# Tuning an antibody Fv against an Acidihalobacter UPF0235 protein

The target was UPF0235 protein BJI67_14490 from Acidihalobacter.

Target sequence: MDDATPDSSPCRRRGNDLLLAVRVQPRASRAKLGEVTNGRLRIYLSAPPTDGQANAQLIELVAKAFGTAKTRVQLLRGGQSRDKDLLIGAPTRLPSSLSDTAE

Starting design, with heavy chain (HC) and light chain (LC) each numbered sequentially: VH: QVQLVESGGGVVQPGRSLRLSCAASGFTVSSYNMHWVRQTPDRGLEWVAIIFYRGDVTFYADSVKGRFTISRDNYKNTLYLQMNSLRAEDTAVYFCARGLTPNSIYDYIAYWGQGTLVTVSS VL: DIQMTQSPSTLSASVGDRVTITCRASQSVGRFLAWYQQKPGKAPKLLIYKASKLQTGVPSRFSGSGSGTEFTLTISGLQPDDFVTYYCLQDYDDDTFGQGTKVEIK

Predicted structure:
Amino acid sequence: MDDATPDSSPCRRRGNDLLLAVRVQPRASRAKLGEVTNGRLRIYLSAPPTDGQANAQLIELVAKAFGTAKTRVQLLRGGQSRDKDLLIGAPTRLPSSLSDTAE
Amino acid sequence: QVQLVESGGGVVQPGRSLRLSCAASGFTVSSYNMHWVRQTPDRGLEWVAIIFYRGDVTFYADSVKGRFTISRDNYKNTLYLQMNSLRAEDTAVYFCARGLTPNSIYDYIAYWGQGTLVTVSS
Amino acid sequence: DIQMTQSPSTLSASVGDRVTITCRASQSVGRFLAWYQQKPGKAPKLLIYKASKLQTGVPSRFSGSGSGTEFTLTISGLQPDDFVTYYCLQDYDDDTFGQGTKVEIK
């Protein structure tokens, strides 16, 4: 175990569920998961940040990446902030950029 | 100055309900994760429930799930614990507590009230 | 749940002593660990978070170390007010506390 991993981890567990801190970069060329920076997973979205389009894309991308249904991904804090916190219900996998913490 | 003041404790019979309140001052209750933690002399400290900042996402210890509900009133700056179907093993001092970091799912239980005693006995 | 086991349960020491309390997690919690002090009849007070970070207002004689499953709280130069009970807490998953360590005057 090392010093940087748990302090900078964007996620923590709640039983079978996962809490995930992200920072959204809208209007990117394509949607993808990025790197962990300052305790948040950067997520690039291609959708504009209007009409909840970016949030919908975020939920879909996270559901796919963590292996769960879109209806099990909940935005804990909505609105226009680029810093988002998500509850991920019953994920079946963890993206490789996140799998360096206690297991 | 951060202050948390619990109230609503007392003696109740098994199967009854009780609602605890926690008046918060010196911070905005919606900006922090808020907790209930209980303590008995023989079982020590037991985390009971959390409500995450700015929403209604909640989690509970298995021992209270389905019986207890954590909630908050952002207008009154107050945290609540509704305790239903109380059992003798729920007898404890109940603490209201605030997380360390505002607006973050990364948190440590940082600031505690003085506690309120709940006694469940016939 | 992640179980936290403290040792020793009781520790006898004198003013000025250096003491170490250990906390073991049943699975890795990374550095998501905190230490609390509790005086009789009072609420716990946060001493250390992130395994080794000193909370504001806590004297520097308190220090924490460790990661993963093994953690220590060290008190260098015990003061009269330090003869109280200490708890660890993991915050990686649903919070769980250690059973406590009472530090008693010898």

All structures and effects on binding described here were computed predictions, not measurements.

## Trial 1: HC Tyr53 to Asn

Changing HC Tyr53 to Asn had a negative predicted effect. In the parent, meaning the best design so far, this CDR-H2 tyrosine lay against target Arg77 and Asp85 and hydrogen-bonded to the latter. The shorter Asn only grazed Arg77, and HC Ile105 lost its backbone hydrogen bond to target Arg12.

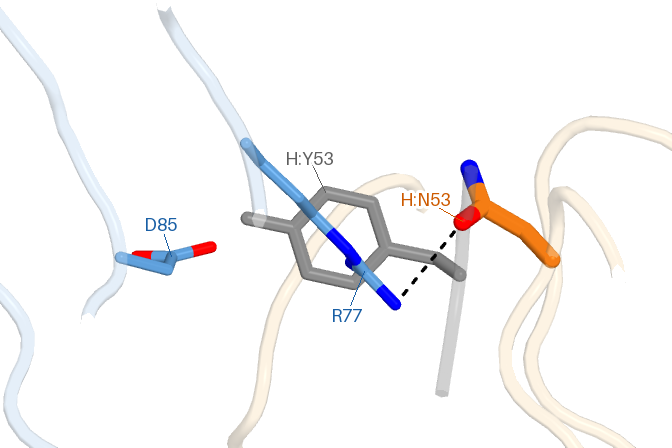
HC Tyr53 to Asn, with the old side chain in gray, the new one in orange, and target Arg77 and Asp85 in blue. In every panel, a dashed line is a polar contact in that particular model; the description keeps to bonds found in a majority of the models.

## Trial 2: HC Tyr53 to His and LC Asp93 to Asn

The predicted effect of this pair was neutral, so the parent stayed. HC His53 still met target Arg77 and hydrogen-bonded to Asp85. In CDR-L3, Asn93 kept the contacts with target Arg13 and Gly15 but lost a backbone hydrogen bond to Arg14. New hydrogen bonds from LC Tyr92 and Asp94 to target Arg13 may have compensated.

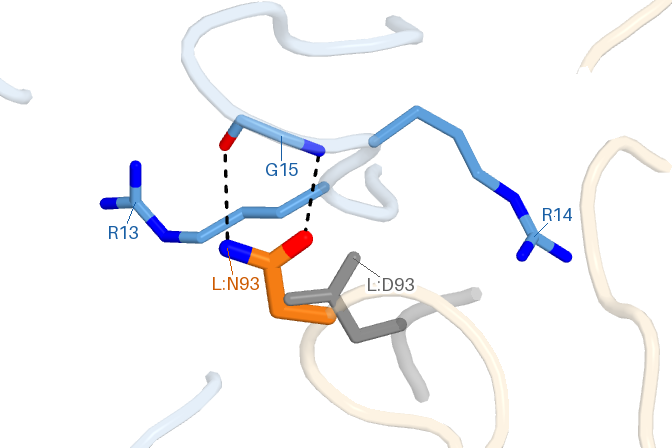
LC Asp93 to Asn beside target Arg13, Arg14 and Gly15.

## Trial 3: LC Tyr92 to Gln and LC Asp93 to Asn

These CDR-L3 changes were also neutral in the prediction and were not kept. LC Gln92 preserved the backbone hydrogen bond with target Arg13, which needs no ring, but lost the packing against Arg13 and Ala102. LC Asn93 retained only its Arg13 contact. Nearby, LC Asp94 traded a salt bridge with target Arg14 for a backbone bond to Arg13.

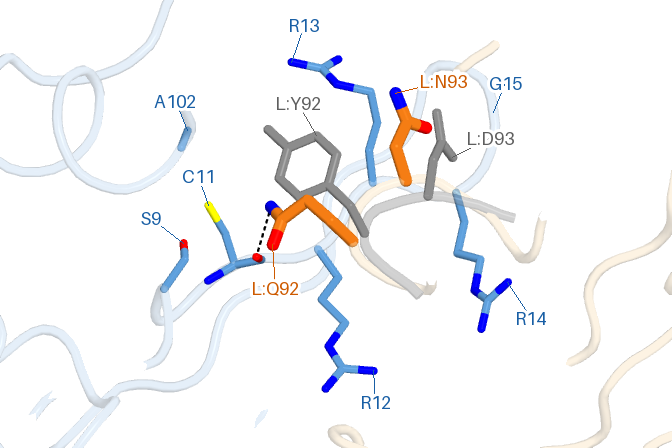
LC Tyr92 to Gln and Asp93 to Asn, with target residues including Arg13, Arg14 and Ala102.

## Trial 4: HC Tyr53 to Arg and HC Arg54 to Ser

Here the predicted effect was strongly negative. Both original CDR-H2 residues had rested against target Arg77, and the variant could not be placed reliably. Replacing an aromatic ring with a positive charge beside that arginine may have caused repulsion, though the serine could also have contributed.

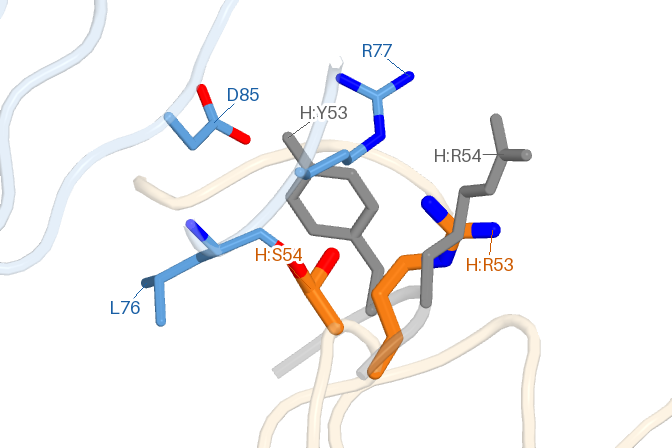
HC Tyr53 to Arg and Arg54 to Ser near target Leu76, Arg77 and Asp85.

## Trial 5: HC Phe59 to Ile and HC Tyr106 to Thr

Removing these two rings had a negative predicted effect. Phe59 in CDR-H2 had touched target Arg14 and Leu87. Tyr106 in CDR-H3 had covered target Ser9 and Pro10 and hydrogen-bonded to the backbone of Ser9 and Gly39. The smaller, branched replacements probably lacked that reach, but no dependable structure emerged to show it.

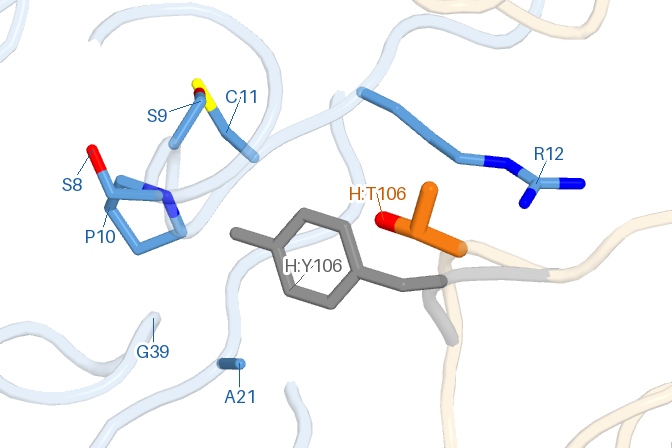
HC Tyr106 to Thr laid onto the parent's pose, near target Ser9, Pro10 and Gly39.

## Trial 6: LC Ser28 to Asp and LC Asp93 to Thr

The prediction for this combination was strongly negative. Ser28 in CDR-L1 had only brushed target Ala102, whereas LC Asp93 had engaged target Arg13, Arg14 and Gly15. The variant's placement was uncertain, so contacts could not say which change did the harm.

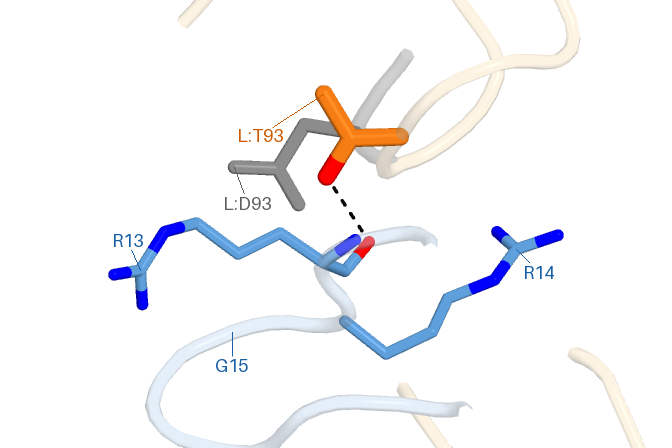
LC Asp93 to Thr alongside target Arg13, Arg14 and Gly15.

## Trial 7: HC Asn103 to His

Histidine at this CDR-H3 position gave a negative predicted effect. The asparagine had made only glancing contact with target Arg40, Arg77 and Asp85, and the new complex was too uncertain to interpret. The contacts did not explain the result.

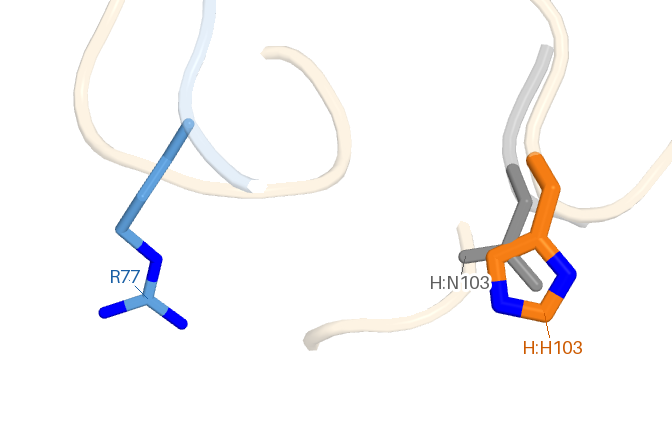
HC Asn103 to His near target Arg77.

## Trial 8: HC Tyr53 to His

On its own, HC Tyr53 to His had a negative predicted effect. No reliable model showed whether the contacts with target Arg77 and Asp85 survived. The same change had been neutral alongside LC Asn93, suggesting that tolerance for histidine depended on the rest of the interface.

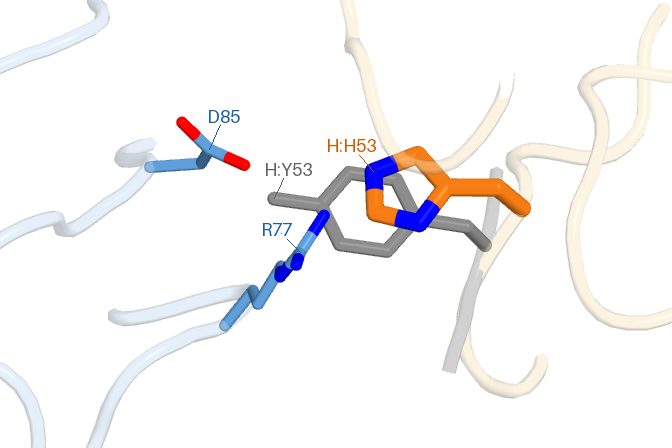
HC Tyr53 to His beside target Arg77 and Asp85.

## Trial 9: HC Phe52 to Trp and HC Tyr106 to Phe

Together, these aromatic swaps were predicted to have a negative effect. Trp52 in CDR-H2 kept target Leu19 and also reached Arg12 and Arg14. HC Phe106 added target Cys11 and Ala21 but gave up the tyrosine's hydrogen bonds, while HC Arg54 came away from target Arg77. Wider contact did not make a better design.

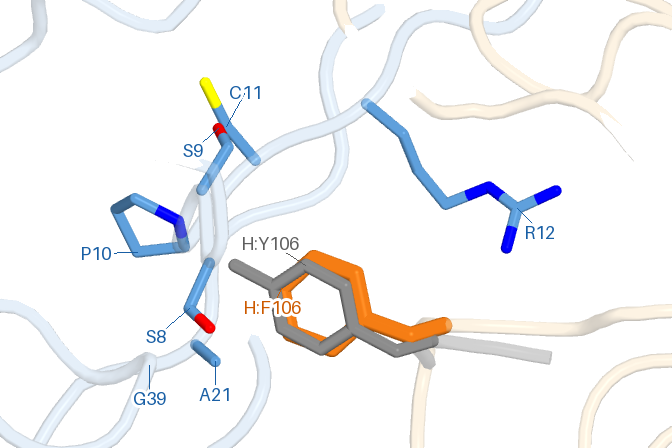
HC Tyr106 to Phe among target Ser9, Pro10, Cys11 and Ala21.

## Trial 10: LC Asp95 to Phe

The predicted effect of LC Asp95 to Phe was positive, and the variant became the parent. The CDR-L3 aspartate had hardly reached target Arg14, whereas the phenylalanine settled against it, plausibly because aromatic faces pair well with arginine's flat, charged group.

The whole binder also shifted. LC Asp91 gained a backbone hydrogen bond to target Arg14, and HC Phe52 and Phe59 reached target Leu76 and Asp17, respectively. In exchange, HC Tyr53, Arg54 and Val57 lost their respective packing against target Asp85, Arg77 and Leu76.

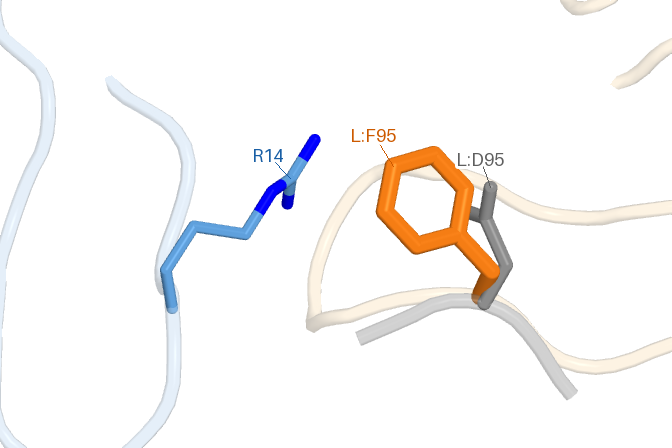
LC Asp95 to Phe next to target Arg14.

## Trial 11: HC Tyr106 to His

Against the new parent, this change had a strongly negative predicted effect. HC Tyr106 now lay against target Arg12 and Ala21 and hydrogen-bonded to the Pro10 backbone. Histidine yielded no trustworthy complex, perhaps because its ring was too small and polar for the site.

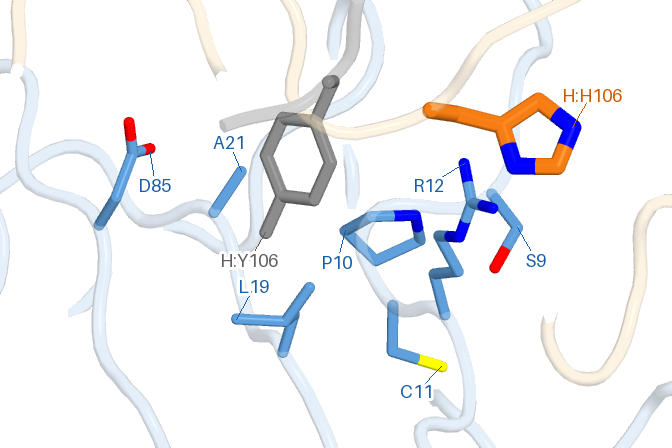
HC Tyr106 to His with target Pro10, Arg12 and Ala21.

## Trial 12: HC Tyr53 to Phe and HC Tyr106 to Phe

Removing both hydroxyls had a positive predicted effect, and both changes were carried forward. HC Phe53 stayed against target Arg77. HC Phe106 lost the bond to target Pro10 but added Leu19, Leu20 and Asp85 to its contacts, suggesting a good fit to this largely hydrophobic patch.

Target Arg12 also gained a salt bridge with LC Asp91, a hydrogen bond from the HC Asp107 backbone, and contact with LC Tyr92. Neither change was tested alone, and Phe106 had fared differently with Trp52 in the earlier parent.

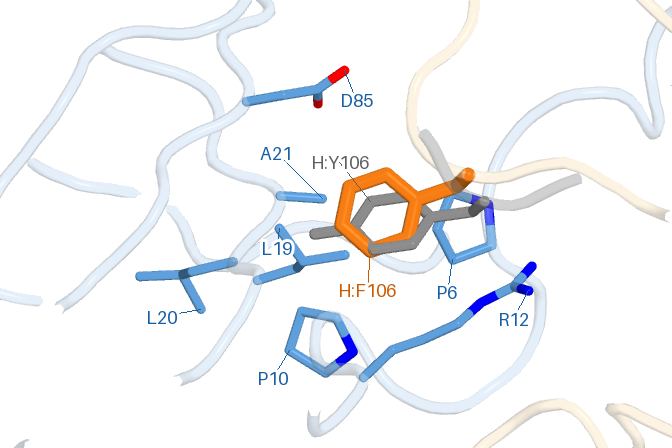
HC Tyr106 to Phe amid target Arg12, Leu19, Leu20, Ala21 and Asp85.

## Trial 13: HC Phe59 to Tyr and LC Ser28 to His

This pair came out neutral in the prediction, leaving the parent in place. HC Tyr59 hydrogen-bonded to target Asp17 and touched Gly15 but left Leu87, while LC His28 reached target Glu103. Losing the salt bridge and the HC Asp107 bond to target Arg12 may have cancelled the gains.

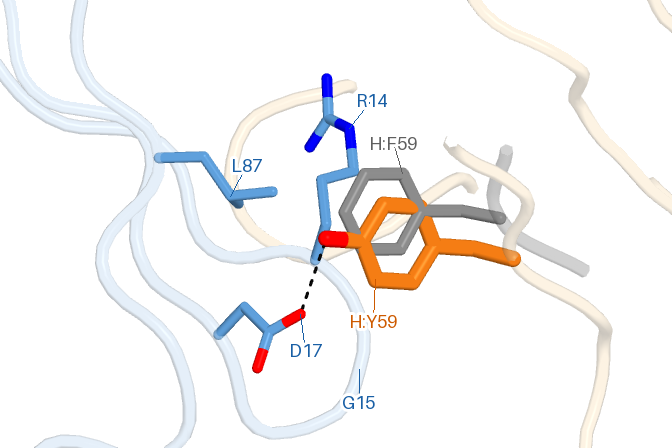
HC Phe59 to Tyr near target Arg14, Gly15, Asp17 and Leu87.

## Trial 14: LC Asp91 to Tyr

A strongly negative predicted effect followed this CDR-L3 change. The aspartate had formed a salt bridge with target Arg12 and a backbone hydrogen bond to Arg14. Tyrosine removed the charge and added bulk, either of which might explain why the model found no convincing arrangement.

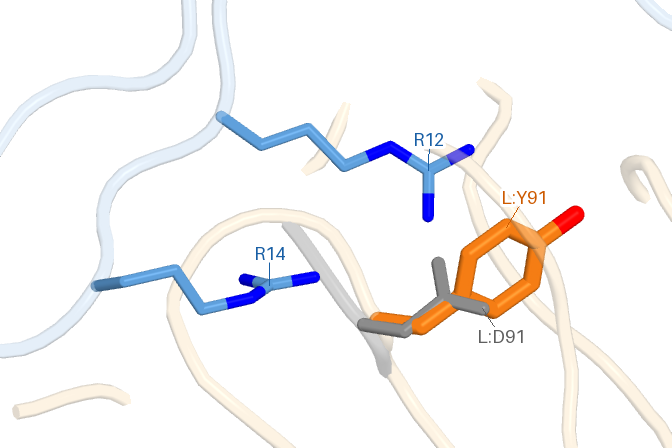
LC Asp91 to Tyr laid onto the parent's pose, with target Arg12 and Arg14.

## Trial 15: HC Asn103 to Tyr and LC Asp93 to Asn

The predicted effect was neutral, and neither change was retained. HC Tyr103 engaged target Arg77 through packing and a backbone hydrogen bond, while LC Asn93 touched target Arg13 as before. Other contacts were traded: HC Arg54 gained target Leu75 and Leu76, for example, but HC Phe106 lost target Asp85.

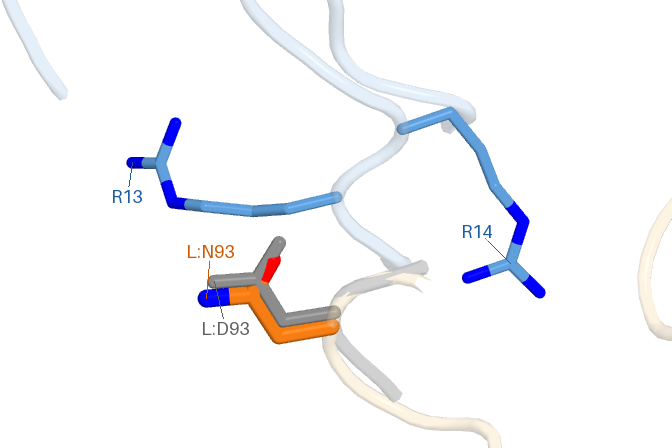
LC Asp93 to Asn beside target Arg13 and Arg14.

## Trial 16: HC Phe52 to Leu and LC Gly30 to Tyr

These changes had a positive predicted effect and were both kept. The CDR-L1 glycine had made no lasting contact, but Tyr30 reached target Asp7, Ser9 and Asp100, hydrogen-bonding to the last. HC Leu52 only skimmed target Leu19 and Leu76, where phenylalanine had rested. Elsewhere, HC Val57 met target Leu87, and LC Tyr92 added packing against target Cys11 and Arg13. The new tyrosine seemed the likelier contributor, although no variant isolated it.

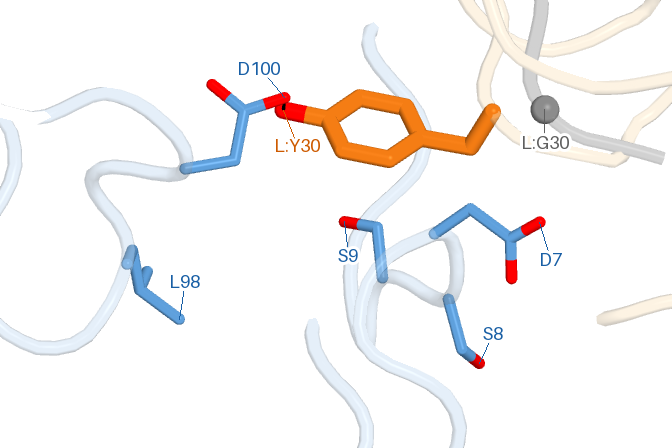
LC Gly30 to Tyr near target Asp7, Ser9 and Asp100.

## The resulting design

The best design came from trial 16 and carried HC Leu52, Phe53 and Phe106 with LC Tyr30 and Phe95. Relative to the start, the combined predicted effect was strongly positive, and the interface was modelled with confidence.

Final sequence: VH: QVQLVESGGGVVQPGRSLRLSCAASGFTVSSYNMHWVRQTPDRGLEWVAIILFRGDVTFYADSVKGRFTISRDNYKNTLYLQMNSLRAEDTAVYFCARGLTPNSIFDYIAYWGQGTLVTVSS VL: DIQMTQSPSTLSASVGDRVTITCRASQSVYRFLAWYQQKPGKAPKLLIYKASKLQTGVPSRFSGSGSGTEFTLTISGLQPDDFVTYYCLQDYDDFTFGQGTKVEIK

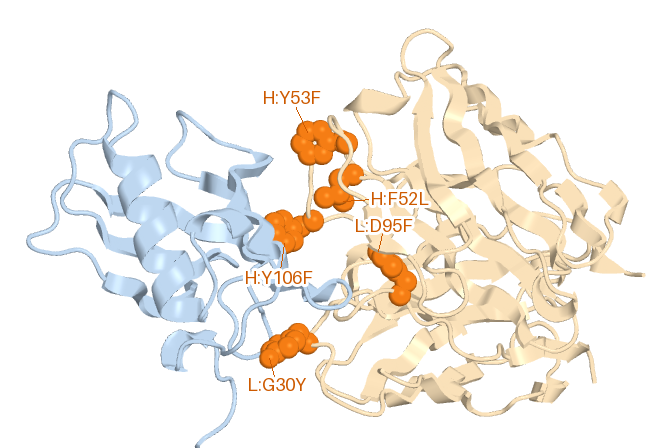
The final complex, with the target in pale blue, the binder in pale orange and the changed side chains as orange spheres.

## What this target wants from a binder

The predictions favored a CDR-L3 that embraced target Arg12, Arg13 and Arg14. That meant an acidic side chain at LC 91 for the salt bridge, backbone hydrogen bonds from LC Tyr92 and Asp94, and an aromatic ring at LC 95. In CDR-L1, Tyr30 joined Arg31 and Phe32 against the target's loops.

On the target's strands, the predictions favored hydrophobic side chains: HC Ile105 and Phe106 around target Leu19, and HC Val57 and Phe59 against target Leu87. At HC 53, Tyr or Phe best suited target Arg77.

The predictions disfavored Asn or a lone change to His at HC 53, His at HC 103 or 106, and Tyr at LC 91. Pairs containing HC Trp52, HC Arg53, HC Thr106 or LC Thr93 also fared worse, though individual blame remained uncertain. Extra contacts brought no predicted benefit when they came with fewer bonds to target Arg12.